Swapping side chains on a minibinder for a zinc-ribbon protein

The target is a zinc-ribbon domain-containing protein from Lachnospiraceae, or possibly one domain of it.

Target sequence: MSLIKCPECGNEISDKAAACPRCGCPINNPSDDQEKIIMSGLCNRVKNAFFVQNGSALLTNKRFIYMKHSLPKTFVLGAFVNLTKGDFEFDIPISQILSIEDGKQGISKTIMINTVDGLKYNFYFTKREEWKIAFGNLLKK

Starting binder: QSIKKILKKILFILFNYAFIYFIQKLEELQEEYEKNPSEEIEKKMEELVERFEEMQKAFRQIYKIIESL

A model of the two together, with the target as the first chain:
Amino acid sequence: MSLIKCPECGNEISDKAAACPRCGCPINNPSDDQEKIIMSGLCNRVKNAFFVQNGSALLTNKRFIYMKHSLPKTFVLGAFVNLTKGDFEFDIPISQILSIEDGKQGISKTIMINTVDGLKYNFYFTKREEWKIAFGNLLKK
Amino acid sequence: QSIKKILKKILFILFNYAFIYFIQKLEELQEEYEKNPSEEIEKKMEELVERFEEMQKAFRQIYKIIESL
């Protein structure tokens, strides 16, 4: 916990304040940093030729999140998930995604996610083309 | 050793047809759930996933048997 000076008026304020009480300058604006869900759906992770992990995925403005099917209550799409605690199998920050490539599992077409540190993930999505477009929009920058 | 290779190919083909069948059935249940959410449909989806996971274990066991030939 510390005190900082407002960059607009110089008033001392908490570094946790949402806005300066003197001049109204925004200091912390959680809505600007809020993680927002862009897409969700069934997603199967192909781990090897005879090992397909069943699950769901979320794509947010910050990361791709993979979850195993173990939660039938919120089985799927658009549900609120506690994204601040790891109640998911793993995530991949958008900044860590190097590229998206076409992949396969037998005759089924998949999406390969390649990370900047050299990892590769193979995912089957029912709505494969929609997921490719969503990834493309996020990776444009 | 050509028999091992043929058996592995057959096993992989069978596995991928089973995967396609499983995905198709899961998608049908998901669509039904989205229209009419119910505990019954959730249970059917869970049972389907459990059956597919058990089947995958069986395929991996068969693969081990083929390797040991």
């Amino acid at each position: 916990m510390s005190l900082i000076k407002c960059p607009e008026c110089g008033n001392e304020i908490s570094d946790k304040a949402a806005a300066c009480p003197r001049c109204g300058c925004p200091i912390n604006n959680p809505s600007d940093d809020q993680e927002k869900i862009i897409m969700s759906g069934l997603c199967n992770r192909v781990k090897n030729a005879f090992f397909v992990q069943n699950g769901s995925a979320l794509l947010t403005n910050k990361r791709f999140i993979y979850m195993k099917h173990s939660l039938p209550k919120t089985f799927v799409l658009g549900a609120f998930v506690n994204l601040t605690k790891g109640d998911f199998e793993f995530d991949i920050p958008i900044s860590q995604i190097l590229s998206i490539e076409d992949g396969k599992q037998g005759i089924s077409k998949t999406i390969m996610i390649n990370t900047v540190d050299g990892l590769k993930y193979n995912f089957y999505f029912t709505k494969r083309e929609e997921w490719k477009i969503a990834f493309g929009n996020l990776l444009k920058k | 050793q050509s028999i091992k290779k043929i058996l592995k190919k057959i096993l992989f083909i069978l596995f991928n047809y089973a995967f396609i069948y499983f995905i198709q059935k899961l998608e049908e249940l998901q669509e039904e759930y989205e229209k009419n959410p119910s505990e019954e449909i959730e249970k059917k989806m869970e049972e389907l996933v459990e059956r597919f996971e058990e089947m995958q274990k069986a395929f991996r066991q068969i693969y081990k048997i083929i390797e040991s030939l």

All structures and outcomes here are computer predictions, not measurements of binding.

What does N16T do in the binder's first helix? Prediction: the swap weakens binding. Asn16 rests against the target's Gln105 and hydrogen-bonds to it, whereas threonine touches Gly106 and Ile107. Its shorter, branched side chain probably cannot reach the old partner.

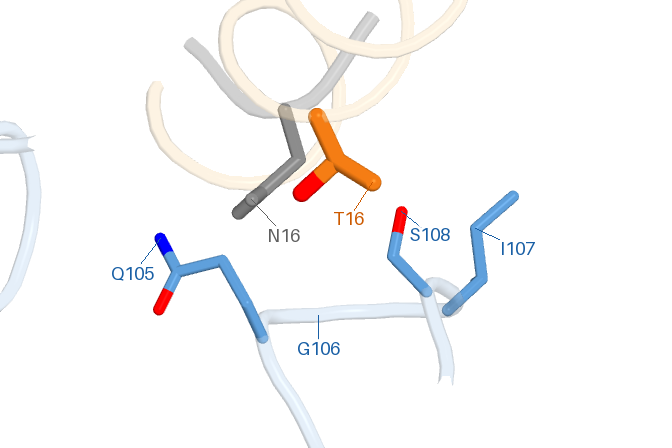
N16T beside target Gln105, Gly106 and Ile107, with the old side chain gray, the new one orange and target residues blue. In every panel, a dashed line is a polar contact in that particular model; some don't hold up in repeat predictions, and the text doesn't count them.

How does Q56L fare in the second helix? Prediction: it is heavily disfavored by the calculation. Gln56 lies against Val52 on a target strand and hydrogen-bonds to its backbone. Leucine has no polar group to make that bond, and the model finds no convincing placement for the binder.

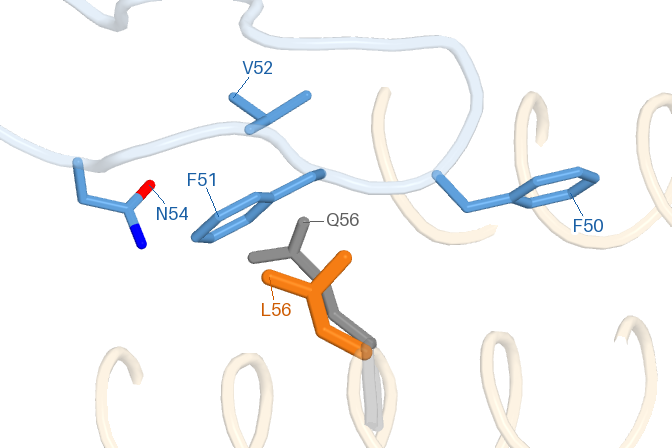
Q56L laid onto the earlier design's pose, near target Phe50 and Val52.

What about L11V/F52H/R60F, spanning both helices? Prediction: binding is greatly impaired, with no reliable pose. In the baseline, Leu11 and Arg60 both contact the target's loop residue Phe50, and Arg60 also bonds to its backbone, which phenylalanine cannot do. The binder's Phe52 only grazes target Val52 and Asn54. No single swap can be blamed.

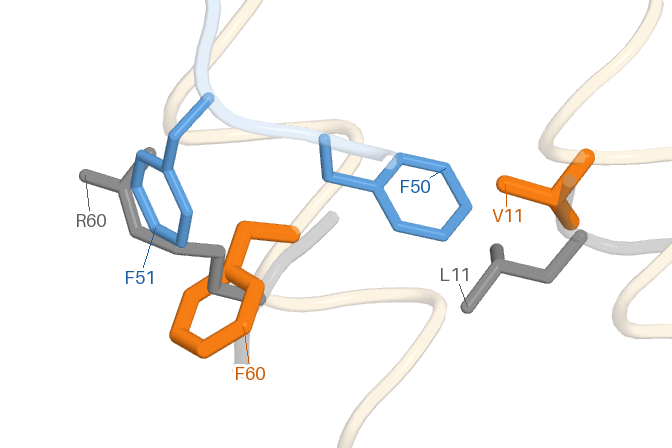
R60F and L11V near target Phe50 and Phe51.

How does a large aromatic, Q56W, compare with glutamine? Prediction: binding weakens sharply, and the pose is again uncertain. Tryptophan can donate a hydrogen bond, but its rigid rings probably cannot present it to the target's Val52 backbone as glutamine does.

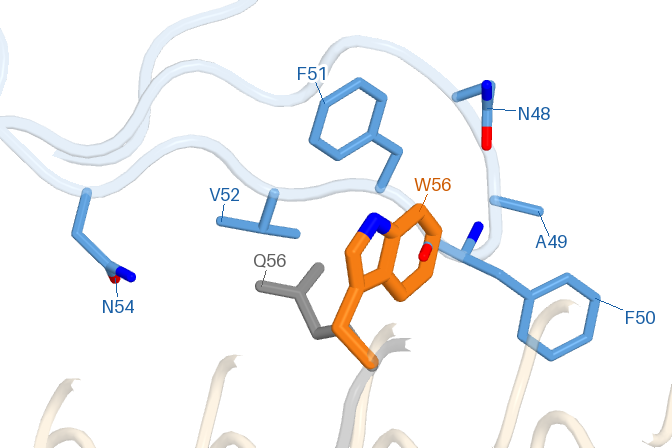
Q56W laid onto the earlier design's pose, near target Phe50, Val52 and Asn54.

What happens with M45L/E46L/Q56S, all in the second helix? Prediction: the calculation strongly disfavors this candidate and cannot place it reliably. Baseline Met45 touches target Phe75, and Glu46 touches Pro72. Serine may be too short for Gln56's backbone bond, though either leucine could also contribute.

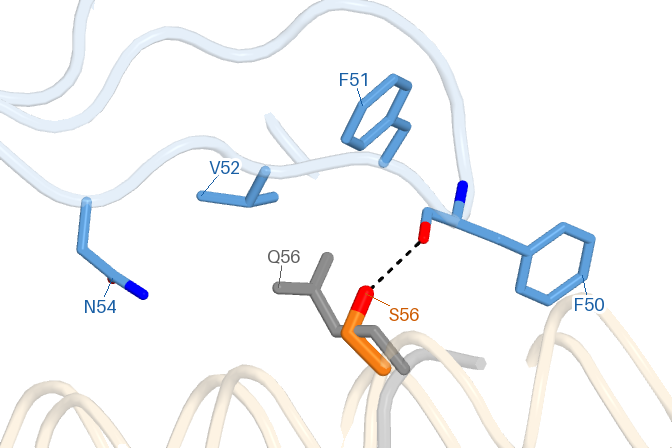
Q56S near target Phe50, Val52 and Asn54.

And E46Q alone? Prediction: binding is essentially unchanged. The neutral glutamine gives up glutamate's contact with target Pro72, suggesting that neither this contact nor the charge matters much. The starting design remains the baseline.

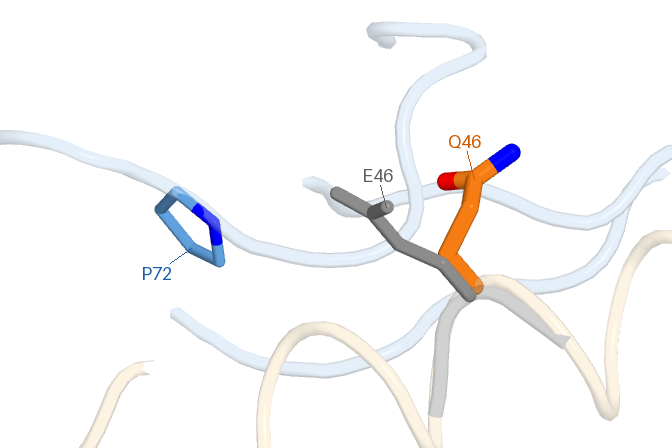
E46Q beside target Pro72.

What does V49T do in the second helix? Prediction: it strengthens binding. Threonine is shaped like valine and keeps the contact with target Asn54, while its hydroxyl adds a hydrogen bond to Ser70, a plausible source of the gain. Elsewhere, binder Tyr33 picks up Pro72 and Met45 loses Phe75. This candidate becomes the baseline.

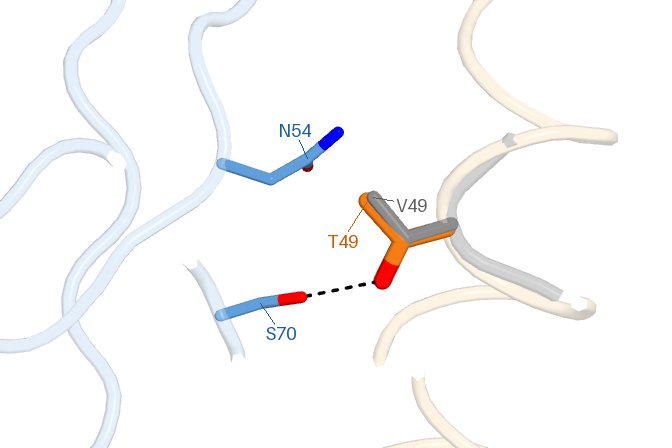
V49T with target Asn54 and Ser70.

Does Q24N, in the first helix, make a difference? Prediction: very little. Neither amide makes lasting contact with the target, so the shorter one has little to disturb. The baseline stays.

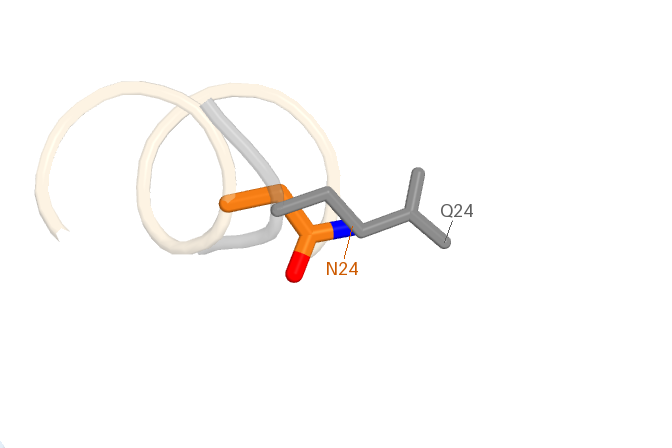
Q24N, with no target residue close enough to draw.

What about trading an amide for an acid with Q56E? Prediction: binding is severely impaired. The modelled contacts do not explain this, since glutamate retains both the packing and a backbone hydrogen bond at target Val52. Charged glutamate can accept hydrogen bonds but cannot donate them, however, and may be costly to bury against a strand.

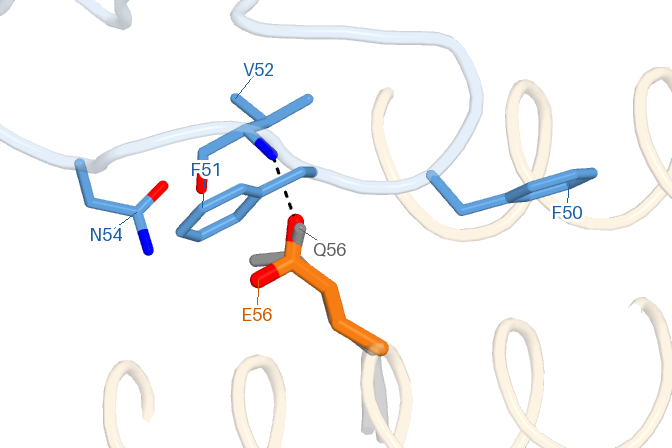
Q56E near target Phe50, Val52 and Asn54.

How does F15D/E27A/E46D fare? Prediction: it is strongly disfavored. In the first helix, Phe15 covers target Phe50 and Val52, while aspartate reaches only Phe50. Ala27 keeps just a trace of Glu27's contact with Thr126, and Asp46 loses Leu71. The binder's Asn16 bond and its contacts with Pro72 also go. A charge on the hydrophobic patch is a likely problem, but it is not tested alone.

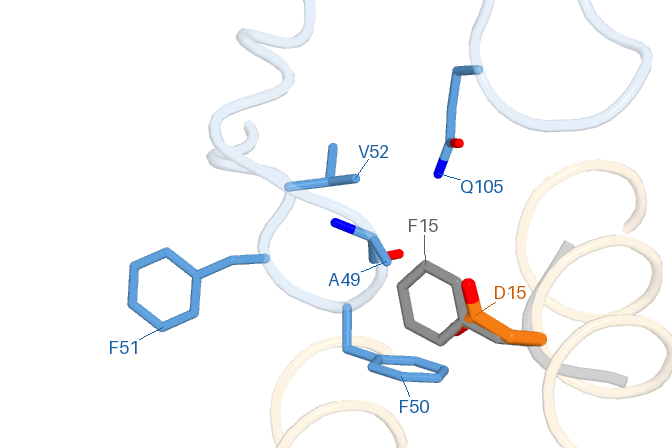
F15D near target Phe50, Val52 and Gln105.

What does N16T do now that the baseline carries Thr49? Prediction: once more, it weakens binding. Threonine abandons the target's Gln105 and touches only Ile107, which again seems a poor exchange.

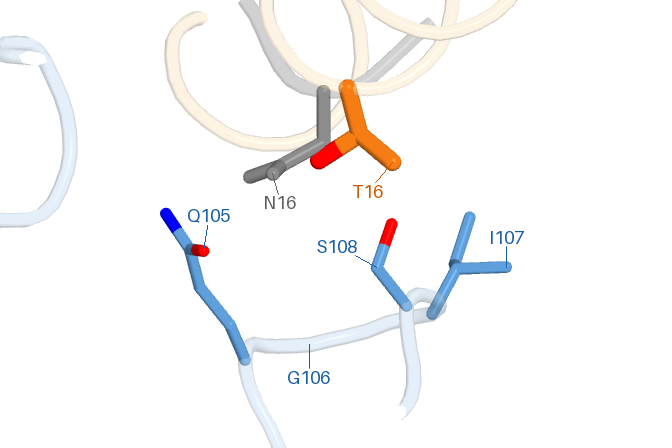
N16T on the Thr49 baseline, near target Gln105 and Ile107.

What comes of Q24N/E34L/F52H? Prediction: binding improves. Positions 24 and 34, in the first helix, have no stable target contact before or after. His52 turns phenylalanine's glancing touch into packing and a hydrogen bond with target Asn54, a natural partner for a polar ring. Binder Ile20 also gains Tyr124, while Leu26 loses Leu42. Histidine is the likeliest contributor, especially as Q24N alone was neutral, but it is not isolated. All three swaps enter the baseline.

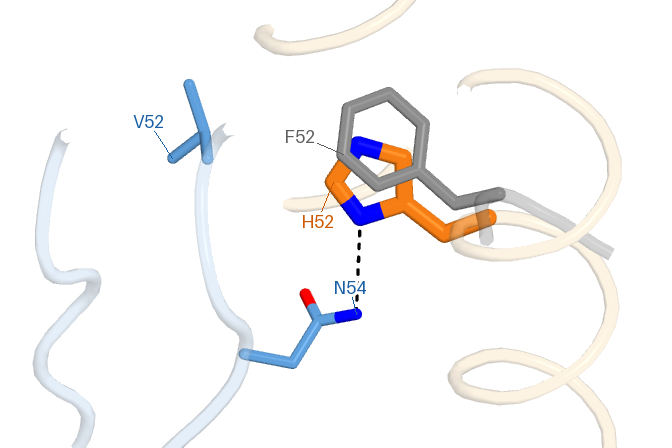
F52H beside target Val52 and Asn54.

How about F12L/F15Y/I20N, along the first helix? Prediction: binding holds about level. Leu12 only brushes target Phe50, where Phe12 touched Ala49, Phe50, Gln105 and Gly106. Tyr15 keeps Phe50 but loses Val52, Asn20 leaves Tyr124, and Asn16 parts from Gln105. New hydrogen bonds from binder Tyr33 to the backbone of target Leu71 and Lys73 may compensate. These swaps are not kept.

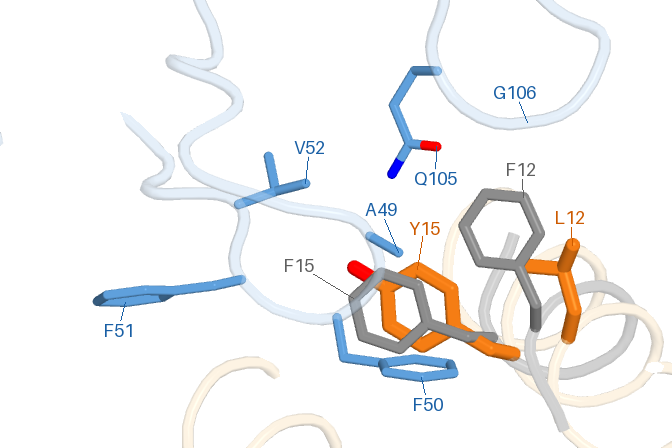
F15Y and F12L near target Ala49, Phe50, Val52 and Gln105.

What does a bigger ring, F15W, do? Prediction: there is no appreciable change. Tryptophan still covers target Phe50 and Val52 and also reaches Gln105, while binder Asn16 loses its hold on that residue. The two effects may cancel, so the Asn16 bond appears dispensable in some settings. The baseline keeps Phe15.

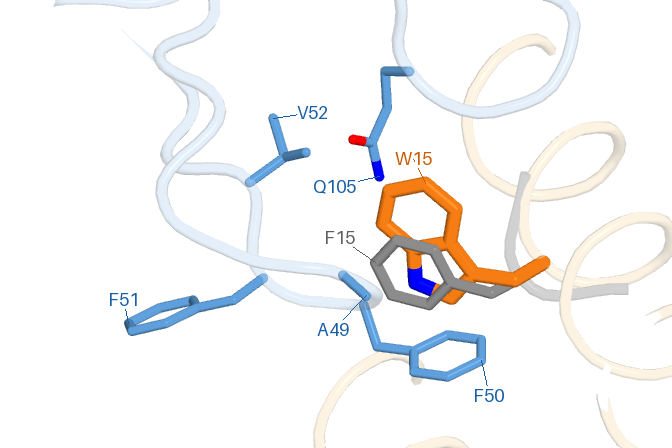
F15W with target Phe50, Val52 and Gln105.

What about Q30F, further along the first helix? Prediction: the calculation favors it. Glutamine touches only target Leu42, but phenylalanine contacts Gly41, Leu42, Leu71 and Phe75, a nonpolar patch that probably suits a ring better than an amide. Other contacts shift, with binder Leu26 gaining Asn54 and Thr49 losing it. Phe30 joins the baseline.

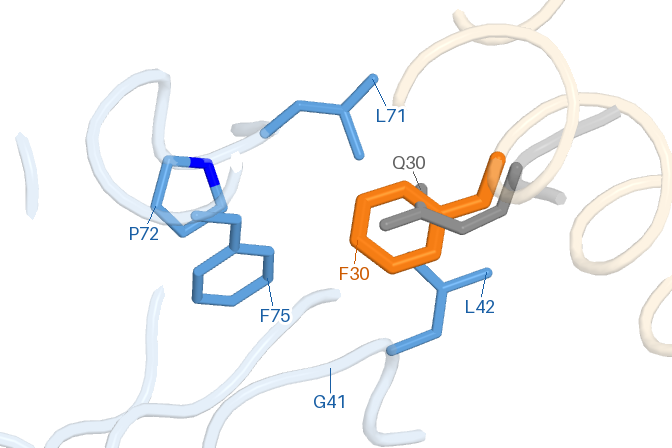
Q30F among target Gly41, Leu42, Leu71 and Phe75.

And I23P, in the middle of the first helix? Prediction: binding is drastically weakened, and no dependable pose emerges. Ile23 sits against the target's strand residues Asn44 and Tyr124. Proline removes that side chain and the backbone NH needed for helical hydrogen bonding, so it probably distorts the helix too.

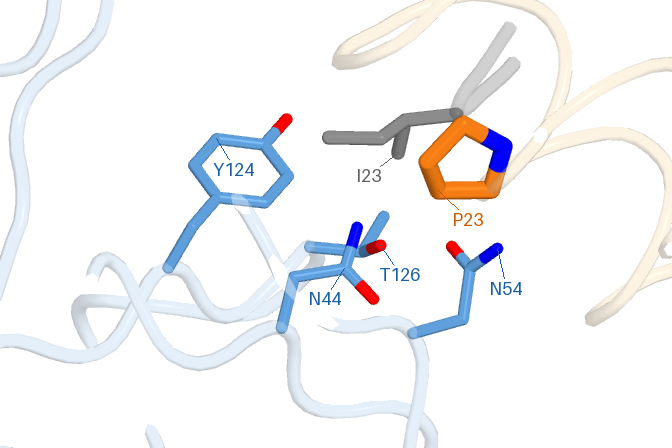
I23P near target Asn44 and Tyr124.

The best design carries Q24N/Q30F/E34L/V49T/F52H. It has a confidently modelled interface and is predicted to bind much better than the start.

Final binder: QSIKKILKKILFILFNYAFIYFINKLEELFEEYLKNPSEEIEKKMEELTERHEEMQKAFRQIYKIIESL

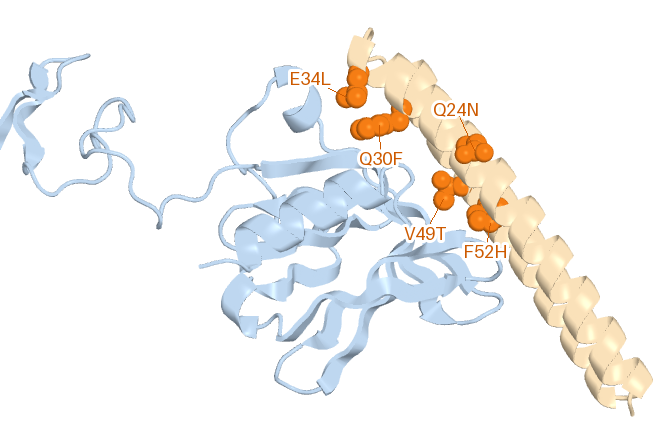
The final complex, with the target pale blue, the binder pale orange and side chains that differ from the start as orange spheres.

For this target, the predictions favor hydrophobic coverage combined with well-placed hydrogen bonds. Binder Leu11, Phe12, Phe15 and Tyr63 surround target Phe50, with room for another aromatic at 15. Phe19 and Ile23 cover Tyr124, and a phenylalanine at 30 suits the patch around Leu42, Leu71 and Phe75.

Among polar positions, the clearest preference is for Gln56 against the target's Val52 backbone, since every replacement tried fares much worse. Asparagine is favored over threonine at 16. Arg60 bonds to the Phe50 backbone, Glu27 to Thr126 and His52 to Asn54, though none is tested alone. Threonine is favored over valine at 49, even if its bond to Ser70 does not persist in the final model. Positions 24 and 46 tolerate conservative swaps. The calculations argue against changing Gln56, putting proline at 23 and, more tentatively, placing an acid at 15.